Researcher: How does a binder grip a surface that mixes positive charges with small polar groups and exposed rings? The target is an HTH asnC-type domain-containing protein from the Asgard group.

Target: MEIFSIMVPLDEKDLQIIALLKDNSRYTTREMYQRSGIPQTTIYNRIKRLQERGIITRFTIELDRKKIGKGLLAYIMCTVSYRTSKGKKIDQYEIAQLVRQFPEVEEVSIVTGETDLIVRVALEDVDALNDFVISKLRDIDGIEKTKTSVVLSLL

Starting minibinder, 92 residues: NNFEVFLNLEDEFEEAFEENGEYDEKAFKKAYLKFVKDFLKKSDDDDDDGKVKLDKDKKKKLEKAYDKMEEALENGDDDFEDLEYEFYAILQ

Modeller: Initially, binder acids meet the target's Lys13, Arg30, Arg46 and Arg49, while aromatic rings lie against its Tyr33, Pro39, Thr41 and Tyr44. All structures and outcomes here are model predictions, untested by experiment.

Researcher: Does a binder with Leu7→Val, Glu14→Lys, Asp82→Pro and Tyr88→Met outperform the start?

Modeller: No, predicted binding is far worse, with no reliable placement. Glu14 hydrogen-bonds to target Thr29, and Tyr88 covers target Tyr33 and Pro39. Losing either could matter, as could a proline disrupting helix 4.

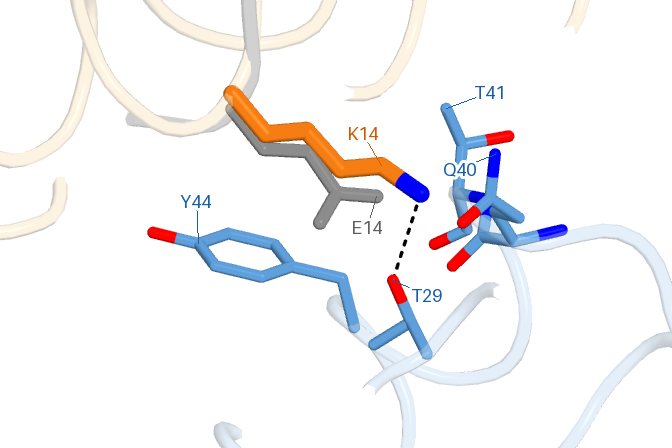
Glu14→Lys near target Thr29 and Tyr44, with the old side chain gray, the new orange and target residues blue. Throughout, dashed lines are the polar contacts of just the one model drawn; a bond that most other predictions lack is treated as absent in the text.

Researcher: Would you keep Glu22→Asn, Phe28→Tyr, Tyr85→Arg and Tyr88→Arg?

Modeller: Drop them; predicted binding suffers badly, and the docking is uncertain. Both original tyrosines rest on target Pro39. Arginines would replace those rings with positive charge near an already basic surface.

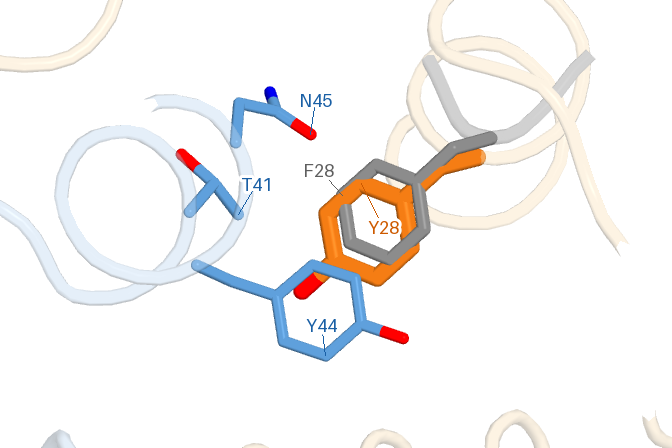
Phe28→Tyr near target Thr41, Tyr44 and Asn45.

Researcher: Which way do Glu25→Arg, Lys29→Ala, Glu84→Ala and Tyr85→Ala push binding?

Modeller: Sharply downward in the model, leaving no convincing complex. Arg25 would turn a salt bridge with target Arg49 into repulsion, and Ala84 cannot reproduce glutamate's hydrogen bonds to target Thr41 and Thr42.

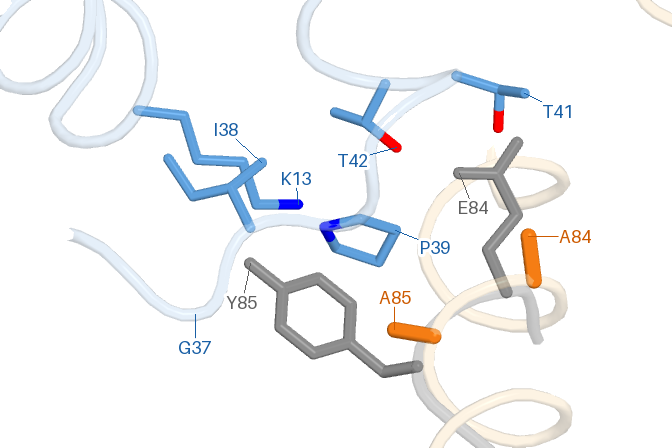
Glu84→Ala and Tyr85→Ala overlaid on the earlier pose, near target Pro39, Thr41 and Thr42.

Researcher: Suppose the binder acquires Glu10→Asp, Glu25→Phe, Glu81→Leu and Tyr85→Phe?

Modeller: Expect a steep fall, with no trustworthy pose. Glu81 pairs with target Lys13, Arg46 and Arg49, and Glu25 also pairs with Arg49. Hydrophobic replacements probably leave that cluster uncompensated.

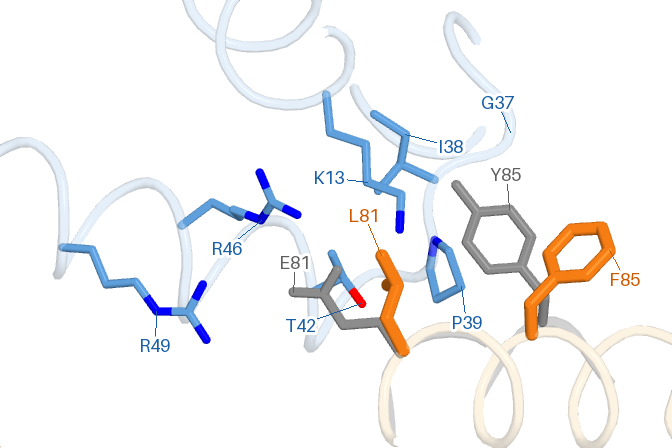
Glu81→Leu and Tyr85→Phe on the earlier pose, near target Lys13, Arg46 and Arg49.

Researcher: Would I regret ordering Asn8→Asp, Asp11→Gln, Glu14→Leu and Asp67→Ala?

Modeller: No, predicted binding improves, making this the current lead. Asp8 turns a hydrogen bond with target Arg30 into a salt bridge. Gln11 gives up aspartate's salt bridge there but hydrogen-bonds to target Thr28 and the Arg30 backbone. Leu14 trades the Thr29 hydrogen bond for wider packing across target Thr29, Gln40, Thr41 and Tyr44, whose carbon surfaces plausibly suit it. Binder Phe17 and Glu18 also settle against Tyr44, while Ala67 makes no lasting contact. The credit can't be divided.

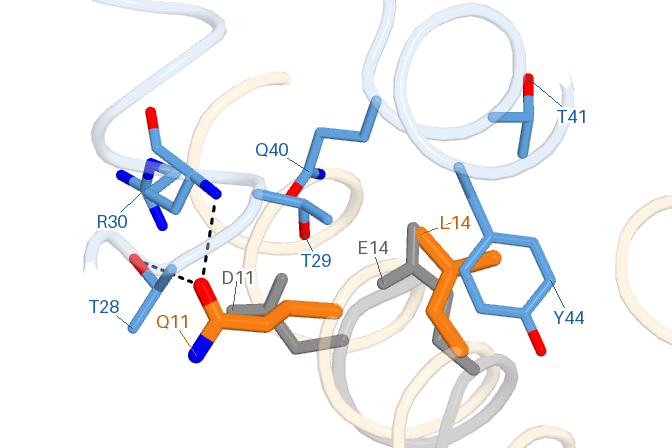
Glu14→Leu and Asp11→Gln near target Thr28, Thr29, Arg30 and Tyr44.

Researcher: Does Asp8→Glu with Leu14→Tyr, Glu18→Gly and Tyr23→Val outperform the current lead?

Modeller: No, it underperforms in the prediction. Tyr14 adds hydrogen bonds to target Thr41, but Glu8 loses the salt bridge to target Arg30. Gly18 loses bonds to target Tyr44 and Lys48, and Val23 only grazes Lys48 where tyrosine packed broadly. The losses apparently outweigh the gain.

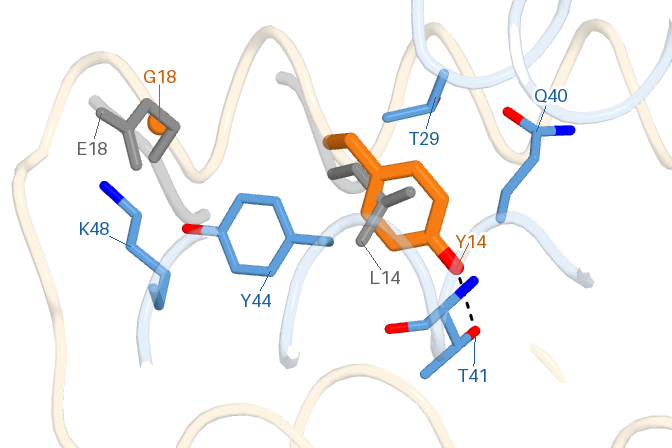
Leu14→Tyr and Glu18→Gly near target Thr41, Tyr44 and Lys48.

Researcher: Keep or drop Gln11→Glu, Asp57→Ser, Glu84→Asp and Tyr85→Asp?

Modeller: Either way; predicted binding hardly shifts, so the lead stays. Glu11 loses glutamine's hydrogen bonds, and the shorter Asp84 holds target Thr41 but releases Thr42. Asp85 gains a salt bridge to target Lys13 and still touches Pro39, perhaps compensating.

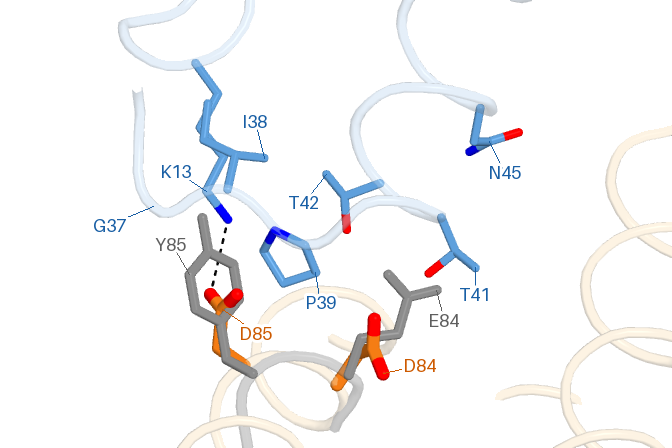
Glu84→Asp and Tyr85→Asp near target Lys13, Pro39, Thr41 and Thr42.

Researcher: Where do Phe28→Leu, Asp48→Glu, Lys60→Ser and Glu84→Ile push binding?

Modeller: Far downward, by prediction. Leu28 and Ile84 abandon the patch around target Thr41 for target Phe4, suggesting a displaced binder. Isoleucine cannot make glutamate's hydrogen bonds to the threonines, which may be why. Binder positions 48 and 60 stay off the interface.

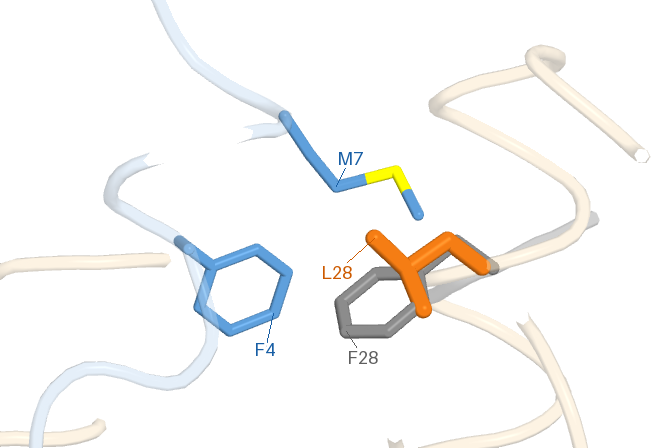
Phe28→Leu near target Phe4 and Met7, with the old binder laid onto the new pose.

Researcher: What if the lead acquires Leu7→Lys, Glu18→Asn, Tyr23→Phe and Glu84→Leu?

Modeller: Modelled binding drops steeply, and no dependable pose emerges. Position 84 again loses its polar grip, while Lys7 would put a positive charge where leucine lies against target Arg30.

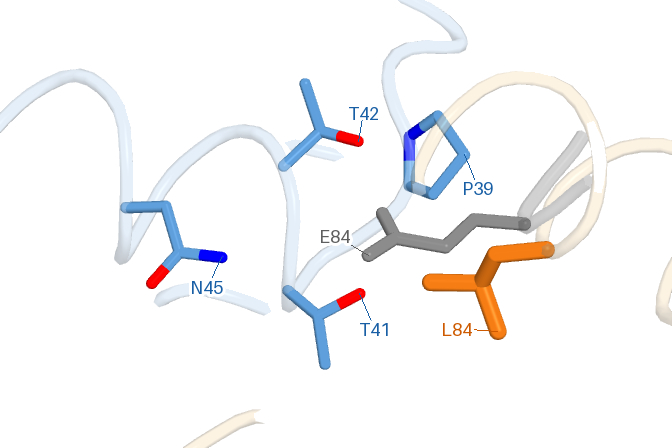
Glu84→Leu on the earlier pose, near target Thr41 and Thr42.

Researcher: Would I regret Glu18→Asp, Phe28→Leu, Asp49→Gly and Ala89→Lys?

Modeller: No, this mutant improves predicted binding and becomes the current lead. Asp18 preserves the bonds to target Tyr44 and Lys48. Leu28 packs against target Thr41, Tyr44 and Asn45 as phenylalanine did, so leucine alone is unlikely to explain the earlier displacement. Gly49 and Lys89 make no lasting contact. Binder Glu10 gains hydrogen bonds to target Thr41, though Gln11 and Tyr23 each lose a contact. The contacts don't single out a cause.

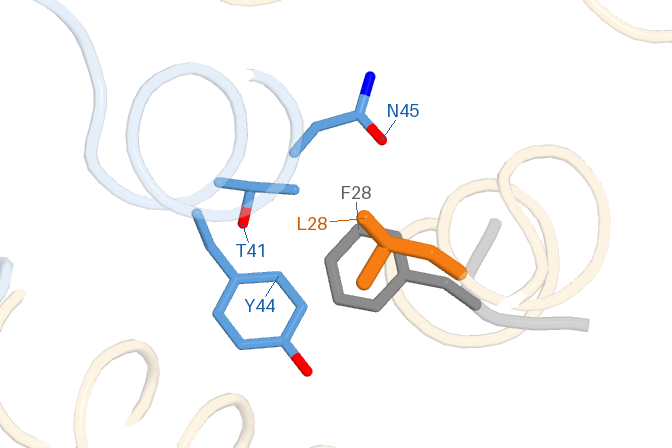
Phe28→Leu near target Thr41, Tyr44 and Asn45.

Researcher: Does Leu14→Tyr with Glu25→Lys, Tyr32→Glu and Glu81→Gln outperform that lead?

Modeller: No, it is predicted to be far worse and lacks a credible pose. Gln81 keeps glutamate's shape but not the charge that pairs with three basic target residues. Tyr32's packing on target Thr41 is also at stake.

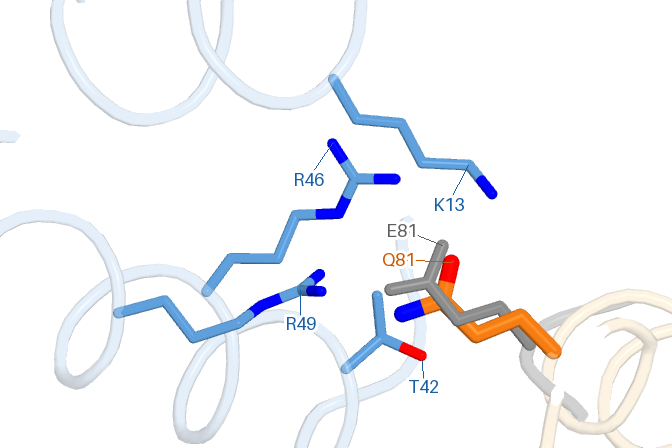
Glu81→Gln on the earlier pose, near target Lys13, Arg46 and Arg49.

Researcher: Would you keep Phe3→Asn, Glu25→Asn, Glu81→Ala and Tyr88→Gln?

Modeller: Drop them; computed binding collapses, with no settled position. Besides losing the charge at 81, the binder gives up both rings that lie against target Tyr33.

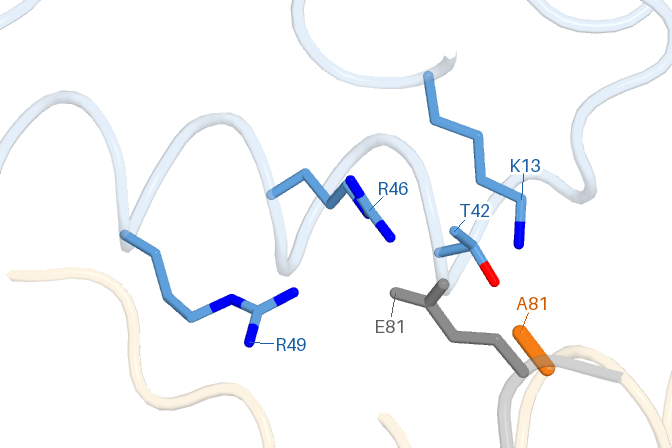
Glu81→Ala on the earlier pose, near target Lys13, Arg46 and Arg49.

Researcher: Which way do Glu10→Leu, Gln11→Leu, Leu14→Ala and Tyr32→Asn move binding?

Modeller: Strongly downward in the prediction, without a clear docking. Leucine side chains cannot supply the hydrogen bonds to target Thr28, Gln40 and Thr41, and alanine is probably too small to fill Leu14's space.

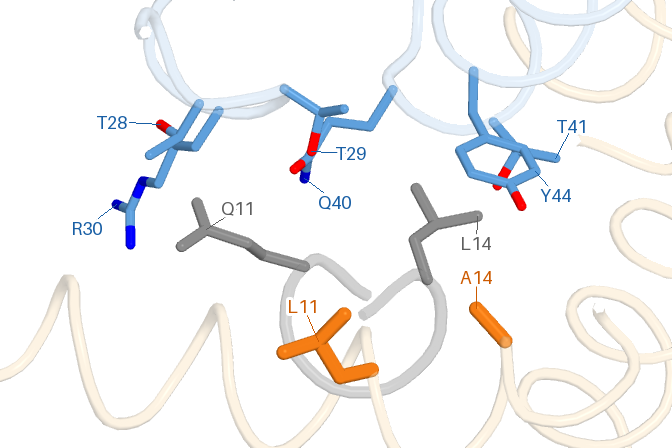
Gln11→Leu and Leu14→Ala on the earlier pose, near target Thr28, Thr29 and Tyr44.

Researcher: And if the lead gains Leu7→Tyr, Asp8→Asn, Glu81→Arg and Asp82→Ser?

Modeller: Expect much weaker binding; the placement is unresolved. Asn8 forfeits the salt bridge to target Arg30, and Arg81 would face three like charges.

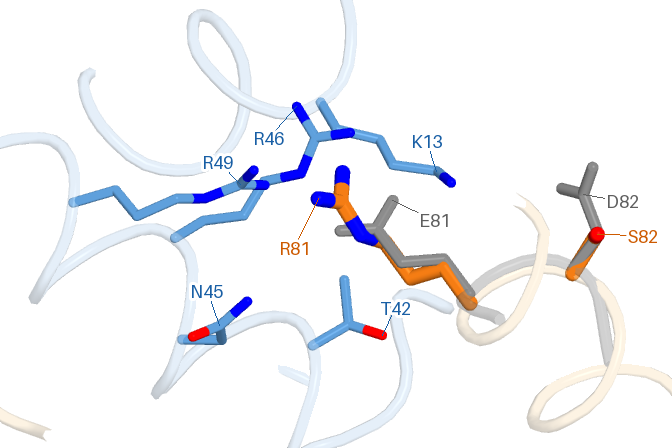
Glu81→Arg and Asp82→Ser on the earlier pose, near target Lys13, Arg46 and Arg49.

Researcher: Would I regret Phe3→His, Leu7→Asp, Glu10→Asp and Phe13→Met?

Modeller: Probably; predicted binding is far worse, with no firm pose. Asp7 removes hydrophobic cover from target Arg30 and Tyr33, and Asp10 may fall short of target Gln40 and Thr41. Extra acid evidently doesn't guarantee a gain.

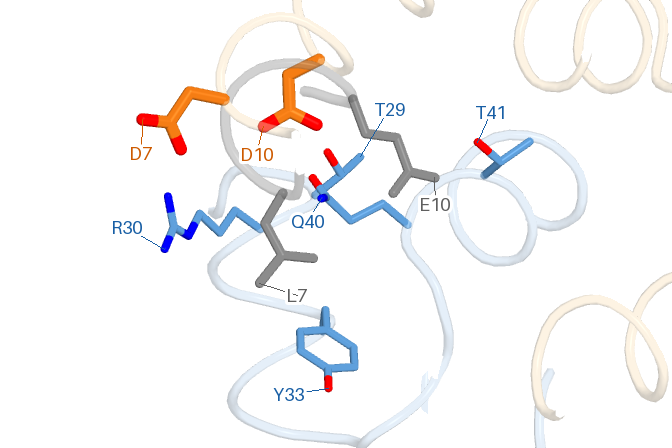
Glu10→Asp and Leu7→Asp on the earlier pose, near target Arg30, Tyr33 and Thr41.

Researcher: Does Leu7→Ala with Gln11→Arg, Leu14→Phe and Glu25→Leu outperform the lead?

Modeller: No, it falls far behind in the model, and its pose is doubtful. Ala7 offers little packing, Arg11 brings positive charge near target Arg30, and Leu25 cannot hydrogen-bond to target Asn45 as glutamate does.

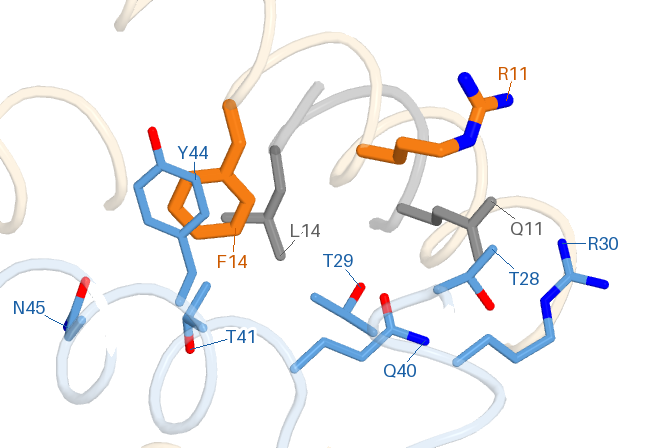
Leu14→Phe and Gln11→Arg near target Thr28, Arg30 and Tyr44.

Researcher: Keep or drop Leu7→Pro, Asp8→Tyr, Glu10→Thr and Glu25→Lys?

Modeller: Drop them; predicted binding suffers greatly, and no stable arrangement appears. Proline may distort helix 1, Tyr8 cannot form the salt bridge to target Arg30, and Lys25 would approach target Arg49.

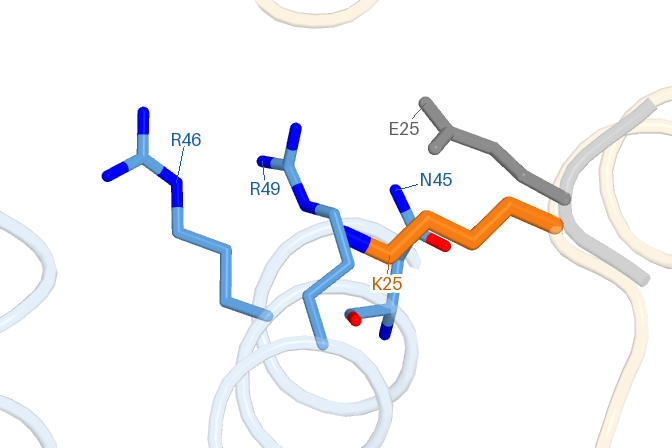
Glu25→Lys on the earlier pose, near target Asn45, Arg46 and Arg49.

Researcher: Which design comes out best?

Modeller: The one carrying Asn8→Asp, Asp11→Gln, Glu14→Leu, Glu18→Asp, Phe28→Leu, Asp49→Gly, Asp67→Ala and Ala89→Lys. It is predicted to bind far better than the start, with a confidently modelled interface.

Final sequence: NNFEVFLDLEQEFLEAFDENGEYDEKALKKAYLKFVKDFLKKSDDDDDGGKVKLDKDKKKKLEKAYAKMEEALENGDDDFEDLEYEFYKILQ

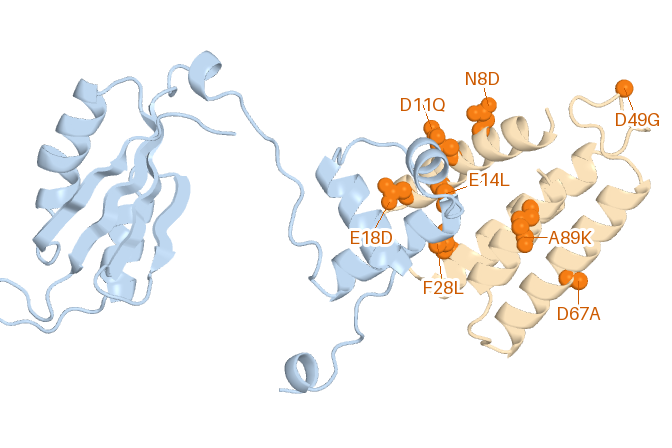
The final complex, with the target pale blue, the binder pale orange and side chains differing from the start as orange spheres.

Researcher: So what does this target want?

Modeller: The predictions favor acids facing its basic residues: binder Glu4 and Asp8 at Arg30, Asp18 at Lys48, and Glu81 at Lys13, Arg46 and Arg49. They favor hydrogen bonds from binder Glu10 and Glu84 to the target's Gln40–Thr42 stretch, from Gln11 to its Thr28, and from Tyr23 and Glu25 to its Asn45.

For packing, they favor binder Phe3, Leu7 and Tyr88 around target Tyr33, and binder Leu14, Phe17, Leu28 and Tyr32 around target Thr41 and Tyr44. Binder position 85, beside target Pro39, appears to accept tyrosine or aspartate.

They disfavor removing the acid at 81 or 84, replacing Leu7, adding positive charge at the interface and putting proline in the contacting helices. Because substitutions always come in groups, each preference remains an inference.